A protein surface that mixes exposed hydrophobic side chains with amides and carboxylates poses a double problem: a binder must cover the greasy parts without stranding the polar groups away from water or a partner. The site considered here, on the PTS system fructose IIA component from Selenomonas, is such a surface.

Target sequence: MFAIIVGTHGRLAEELLSSVEMIFGEVQNTAAVTFLPGEGPADITAKYEAVLEKLDTSGGVLFLVDIFGGTPYNAACRIVINNEQYGIVTGVSMPMLVDMANTQALDEGTDIRALMEKAASVGQKGIRLFHASAVNS

Starting minibinder, 74 residues: SYRERLTKEVRRLKRLIRDLHEKIMYPTSSDAGHERNIALQKKAIKKFLPLNKELKRVNREFYRRTGIIPAGAR

Folding the sequences together gives this model.
Amino acid sequence: MFAIIVGTHGRLAEELLSSVEMIFGEVQNTAAVTFLPGEGPADITAKYEAVLEKLDTSGGVLFLVDIFGGTPYNAACRIVINNEQYGIVTGVSMPMLVDMANTQALDEGTDIRALMEKAASVGQKGIRLFHASAVNS
Amino acid sequence: SYRERLTKEVRRLKRLIRDLHEKIMYPTSSDAGHERNIALQKKAIKKFLPLNKELKRVNREFYRRTGIIPAGAR
Repeated sequence: MFAIIVGTHGRLAEELLSSVEMIFGEVQNTAAVTFLPGEGPADITAKYEAVLEKLDTSGGVLFLVDIFGGTPYNAACRIVINNEQYGIVTGVSMPMLVDMANTQALDEGTDIRALMEKAASVGQKGIRLFHASAVNS
Repeated sequence: SYRERLTKEVRRLKRLIRDLHEKIMYPTSSDAGHERNIALQKKAIKKFLPLNKELKRVNREFYRRTGIIPAGAR
């Protein structure tokens, strides 16, 4: 079972996980990490390290972060560079997190690169468009 | 046997969860019974998680005793 770490500016990580639990129920081996006003890179790094000690990381770790190049992303990079079983996907969303929670629960984790590709694909496919012209003439 | 019955039930729940997940994530229409499918998936996952953990434990014990890799462990 791979681990999931959601890292975001503000409390978005906590709210995403709470919202996913409305659809999925209790999510296993997963942590929300916040980057709050007044914190620096060392603070979120310490939070990441703390959750890594509690999670089962033997199946790899997938970081789902909000914005490419943000502090949650950069702090995760410093950890991921040291472990080939870890990966980062940016642009975390409800569809992405729901799909990864399902994949994790079914014990369908593959290598971390395949998980990263799946998360990215689902995140993109989870964006759909609707305009009245689809129904109206 | 207990192990065989547990294996069948875990497989059944996996298939059910996969089918419900597909309906939730990729519905073919906006009237796809989304809230019903969510409720059914949550119930199935709640039942599945402890049974899958128990199956892993039972399969490890079976392997220790026999040296045989259980069919459901592949």

All structures and binding outcomes described here were computed, not measured. Each mutant was made from the best design so far and compared with it.

## Mutant 1: I17->V

The starting design had no reliable placement on the target, so I17, in the binder's first helix, had no assignable partner. The predicted effect of I17->V on binding was neutral. The placement stayed uncertain, and the substitution was dropped.

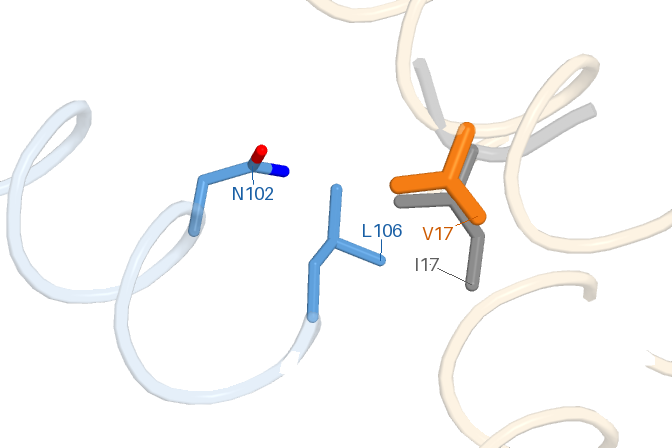
I17->V near target N102 and L106, with the old side chain gray, the new one orange and target residues blue. Dashes in these pictures mark polar contacts in a single prediction; the discussion ignores those that don't recur across predictions.

## Mutant 2: L49->V

L49, in the binder's second helix, likewise had no defined contacts. In summary, L49->V was computed to be a neutral change. The smaller side chain left the binding mode unresolved, and the starting design stood.

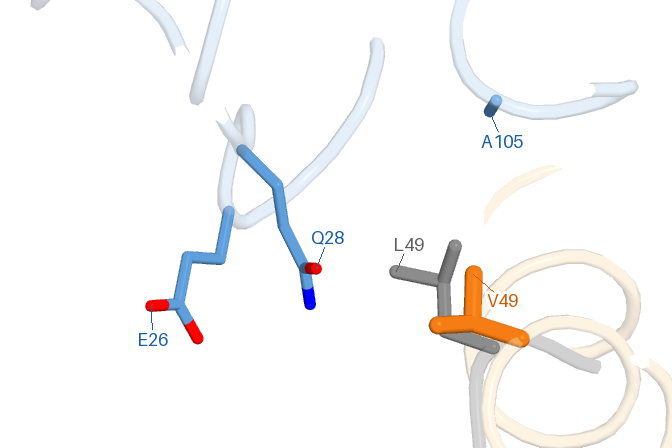
L49->V near target E26, Q28 and A105.

## Mutant 3: Q41->Y + F48->V

This pair added one aromatic ring to the second helix and removed another, at positions with no established partners. With both adopted, the target was predicted to be held more tightly, and this became the best design so far.

Y41 lay against target I23 and F24 and hydrogen-bonded to N102, while V48 made no consistent contact. Tyrosine's ring and hydroxyl plausibly suited this mixed patch, but the gain belonged to the pair.

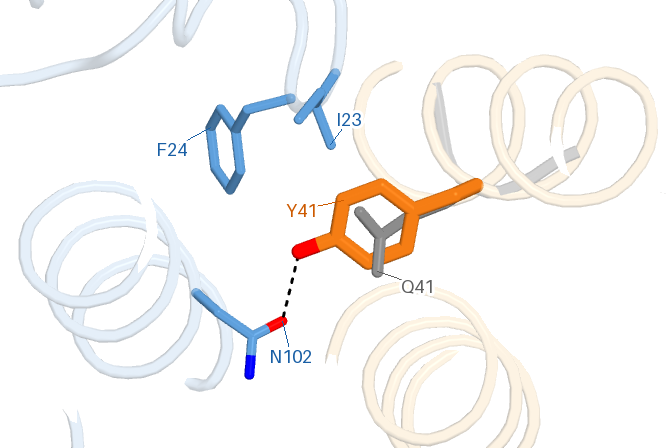
Q41->Y with target I23, F24 and N102.

## Mutant 4: K53->R

K53, in the second helix, only grazed target Q28. The modelled outcome of K53->R for engagement of the target was no change, and lysine stayed. Arginine hydrogen-bonded to Q28, but perhaps that bond merely replaced one with water.

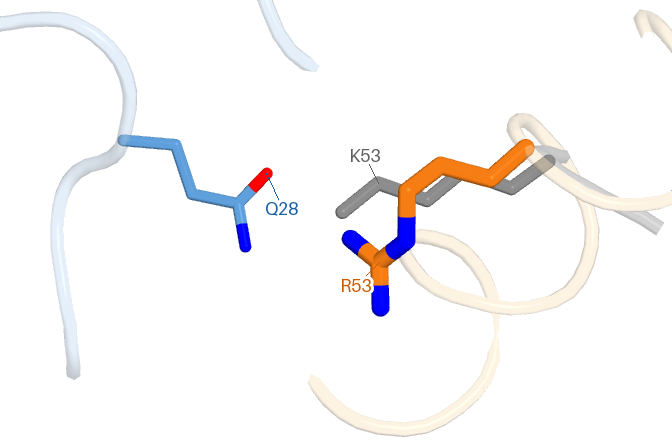
K53->R with target Q28.

## Mutant 5: Y41->Q + I45->V

Binder Y41 touched target I23, F24 and N102, and I45, a helical turn away, rested on F24. From the prediction, it seemed that Y41->Q + I45->V left affinity lower, so neither was kept.

Q41 hydrogen-bonded to the target's I23 backbone, and V45 still met F24. Elsewhere, binder R18 lost target L106, and binder N52 lost its bond to the target's A105 backbone. Thinner hydrophobic cover may have loosened the wider interface.

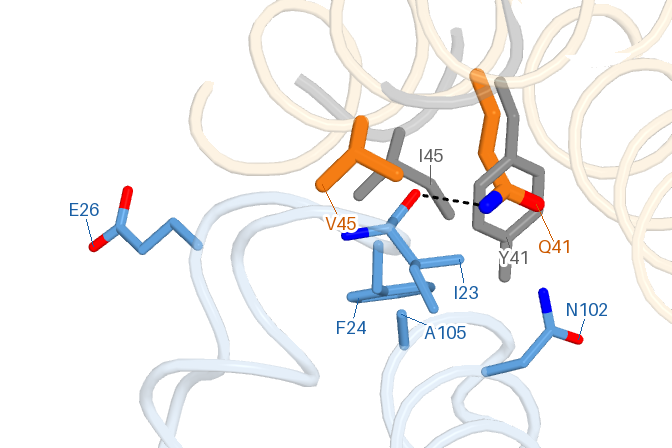
Y41->Q + I45->V with target I23, F24, E26, N102 and A105.

## Mutant 6: K42->Y + I45->T

In the second helix, K42 lay along target M22, I23 and G25, and I45 against F24. With K42->Y + I45->T in place, predicted engagement was far worse than for the best design so far, and the pair was discarded.

The binder could no longer be placed reliably. A bulky ring at 42, a polar group beside the target's phenylalanine, or both could have been responsible.

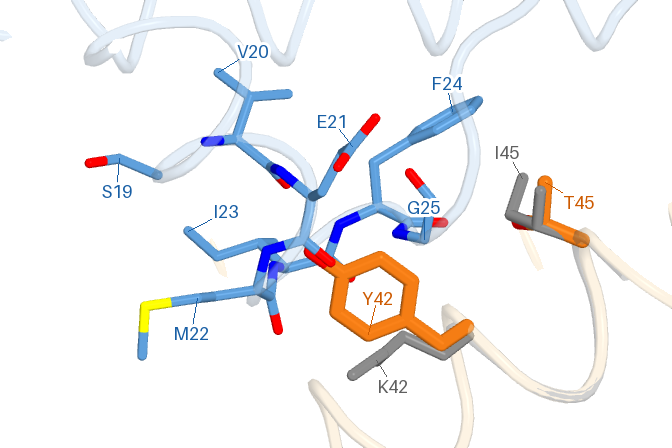
K42->Y + I45->T, laid onto the earlier design's pose, with target S19 through G25.

## Mutant 7: I24->Q

Binder I24, in the first helix, brushed target I23. The computed effect of I24->Q was neutral for binding, and isoleucine remained. Glutamine skimmed target I23 and V98, while binder K42 gained contact with target F24. Position 24 was probably too peripheral for its polarity to matter much.

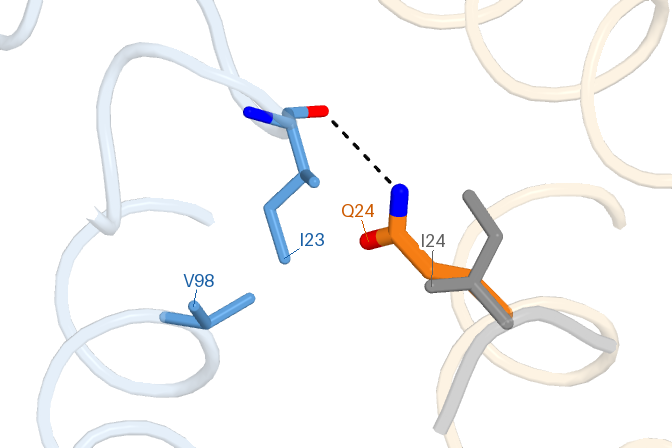
I24->Q with target I23 and V98.

## Mutant 8: N59->E

N59, far along the second helix, had no lasting contact with the target. In sum, N59->E was a predicted improvement, and it was carried forward.

E59 had no lasting contact either, so the contacts did not explain the gain. Glutamate favors helices more than asparagine does and might have paired with nearby basic binder residues, but that is conjecture.

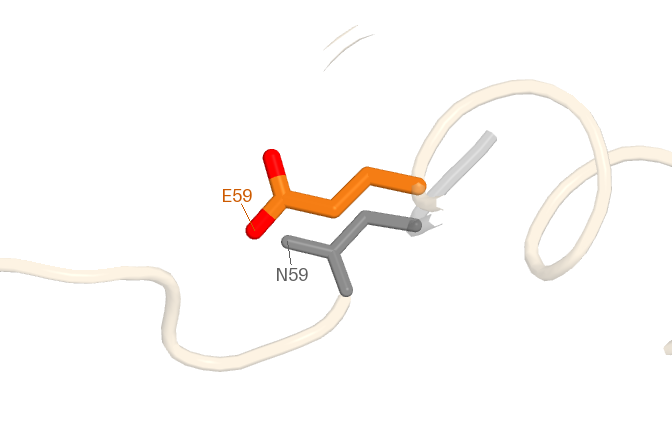
N59->E, with no target residue close enough to be drawn.

## Mutant 9: K14->Y

K14, in the first helix, leaned on target L106 and hydrogen-bonded to its backbone. Had K14->Y been adopted, the expected hold on the target would have been far weaker.

No dependable binding mode remained. Lysine offers a flexible hydrocarbon stem tipped with a hydrogen-bond donor, a geometry that a rigid ring probably could not reproduce.

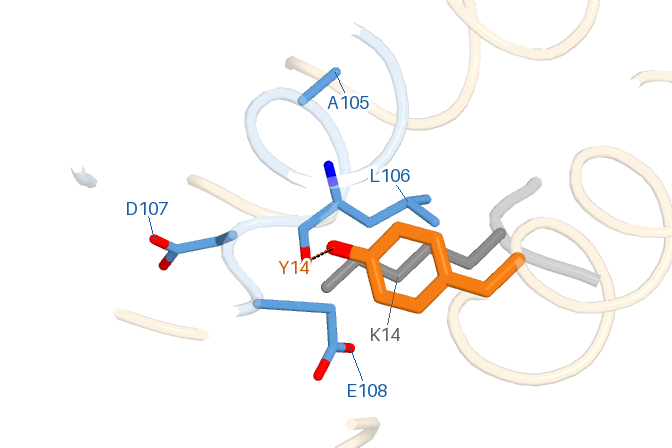
K14->Y with target A105, L106, D107 and E108.

## Mutant 10: H21->I

H21, also in the first helix, sat against target V98, D99 and N102, hydrogen-bonding to D99. The outcome of H21->I for predicted engagement was a large loss, so histidine was retained.

The mutant had no settled position on the target. Branched, nonpolar isoleucine presumably made a poor substitute for a flat, polar ring beside a carboxylate and an amide.

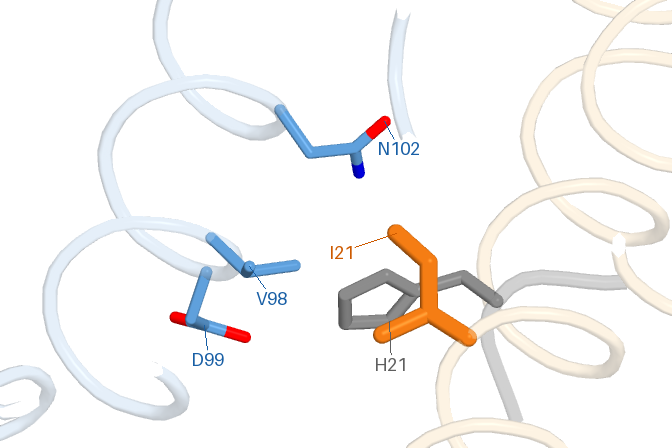
H21->I with target V98, D99 and N102.

## Mutant 11: K42->H

In the best design so far, binder K42 rested on target G25. It appeared that K42->H left computed affinity far lower, and it was set aside. Histidine still touched G25, so the contacts alone gave no explanation. Lysine's reach or positive charge may have mattered.

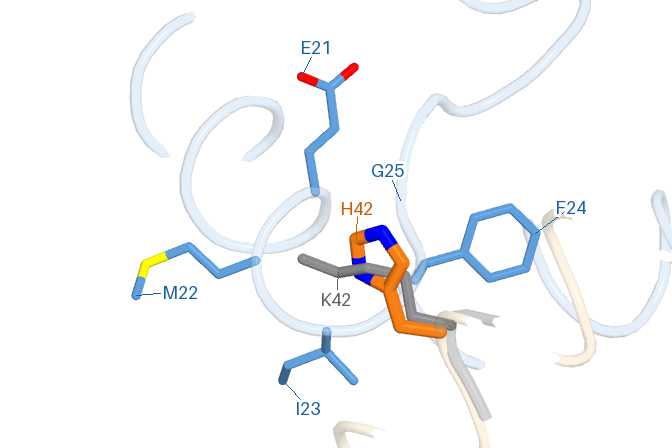
K42->H with target E21 through G25.

## Mutant 12: I38->Y + K42->S

On the second helix, I38 met target I23 and K42 met target G25. With I38->Y + K42->S in place, the modelled target was engaged far worse than by the best design so far, which was kept.

Y38 still covered I23 and S42 hydrogen-bonded to that residue's backbone, but binder R18 lost target L106. Neither substitution was isolated, although the result fitted the preference for lysine suggested by K42->H.

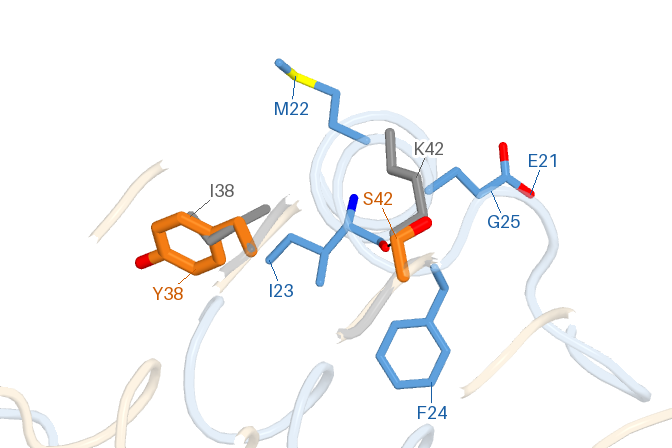
I38->Y + K42->S with target E21 through G25.

## Mutant 13: L49->F

Binder L49 now lay against target Q28 and A105. The predicted effect of L49->F was favorable for binding, making this the best design so far.

Phenylalanine kept both contacts and also reached target M1 and F24, probably burying more hydrophobic surface. The earlier neutral result with valine came from a design with no defined interface, where there may have been little to lose.

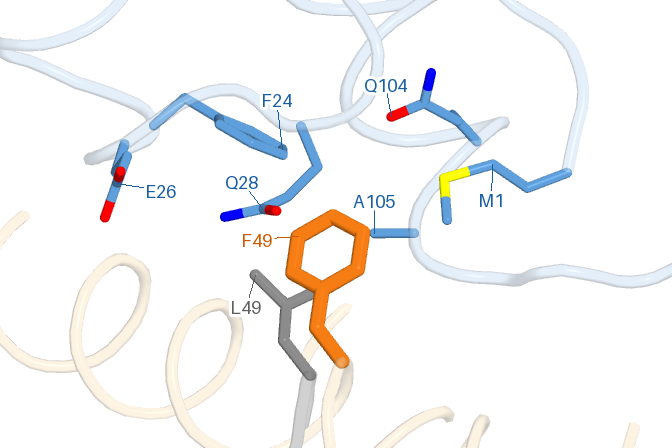
L49->F with target M1, F24, E26, Q28, Q104 and A105.

## Mutant 14: I69->G

I69 sat in a binder loop and made no persistent contact with the target. Overall, I69->G was a neutral change in the prediction and was not kept. Glycine found no partner either, suggesting that this side chain contributed little to the interface.

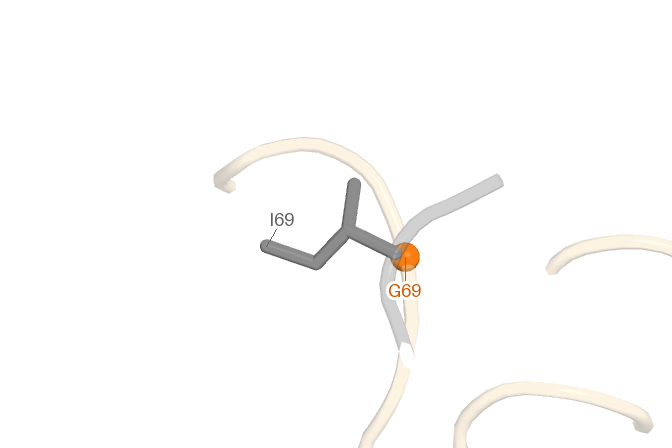
I69->G, with no target residue near enough to be shown.

## Mutant 15: M25->L + Y41->H

M25, in the first helix, covered target P95 and V98, while Y41 touched target I23, F24 and N102. Had this pair been adopted, the target would have been held far more weakly, according to the prediction.

L25 kept P95 but exchanged V98 for the charged D99, and H41 kept F24 and the bond to N102 but lost I23. Binder H21 regained target V98 and its bond to D99, binder N52 switched its bond from the target's A105 backbone to D107, and binder F49 lost F24. The new polar bonds apparently could not repay the lost hydrophobic packing.

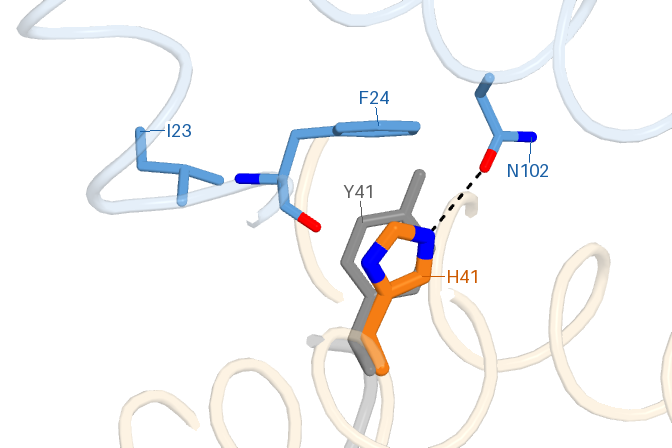
Y41->H with target I23, F24 and N102.

## Mutant 16: K53->R

By this stage, binder K53 had no stable contact with the target. The computed outcome of K53->R for engagement was again no change, and lysine stayed. Arginine found no steady partner this time, consistent with a position at the rim of the site.

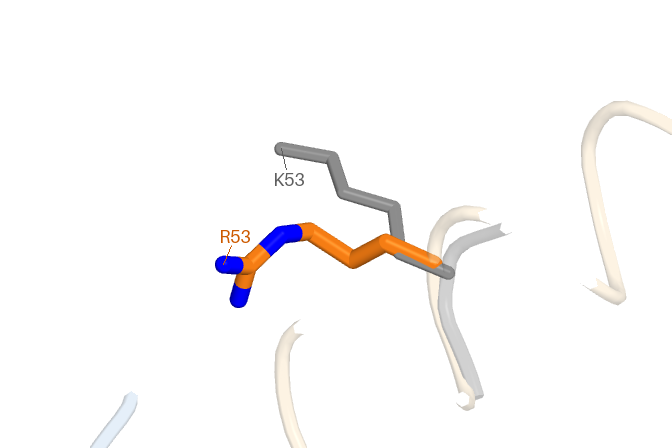
K53->R, with no target residue close enough to be drawn.

## Mutant 17: Y41->H

Binder Y41, which lay on target I23 and F24 and bonded to N102, was here replaced alone. It seemed that Y41->H left predicted affinity lower, and tyrosine was retained.

H41 kept F24 and N102 and added a bond to the F24 backbone, but lost I23. Binder H21, F49 and N52 changed contacts as in mutant 15. Tyrosine's larger ring probably covered the hydrophobic patch better, which would also fit the glutamine result. The milder loss here suggested that M25->L had added a cost of its own.

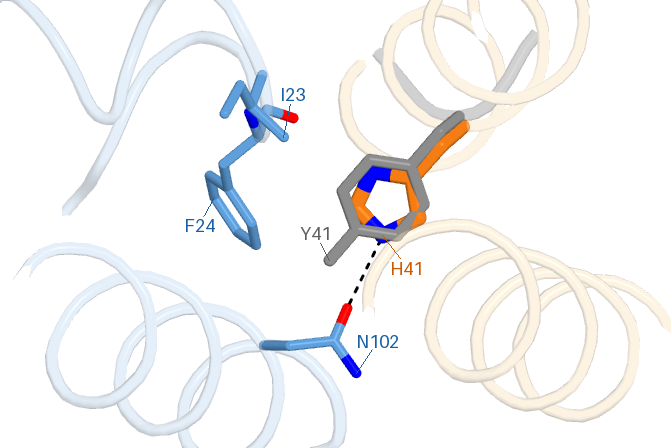
Y41->H alone, with target I23, F24 and N102.

## What this target wants from a binder

The best design overall was mutant 13, carrying Q41->Y + F48->V + L49->F + N59->E. It was predicted to bind far better than the start, with a confidently modelled interface.

Final sequence: SYRERLTKEVRRLKRLIRDLHEKIMYPTSSDAGHERNIALYKKAIKKVFPLNKELKRVEREFYRRTGIIPAGAR

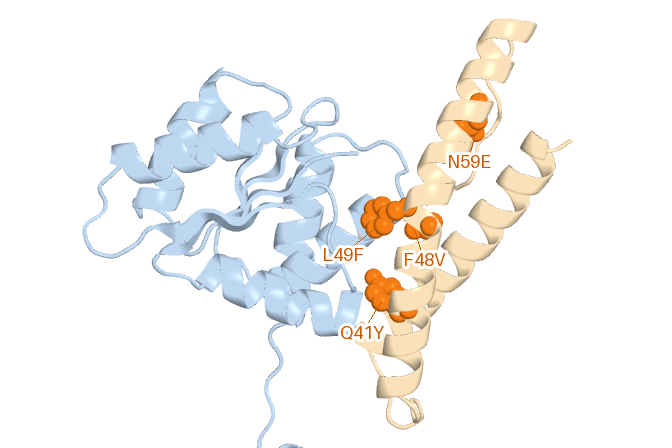
The final complex, with the target pale blue, the binder pale orange and side chains that differ from the start as orange spheres.

The predictions favored broad hydrophobic cover of target I23 and F24 by the binder's second helix: tyrosine at 41, which also bonded to target N102, phenylalanine at 49 and a long, flexible lysine at 42. Binder I38 and I45 completed the patch, though neither was tested alone. Farther along, binder N52 bonded to the target's A105 backbone and binder K56 formed a salt bridge with target D107. Glutamate was favored at 59 without any steady contact.

On the first helix, the predictions favored lysine at 14 for the backbone of target L106, histidine at 21 beside target N102, and probably methionine at 25 over target P95 and V98. Binder I17 and R18 also rested on L106, with R18 forming a salt bridge to target E108.

They disfavored tyrosine at 14, isoleucine at 21, and every mutant that replaced Y41 or K42, even when new hydrogen bonds appeared. The substitutions tried at binder positions 24, 53 and 69 made little predicted difference.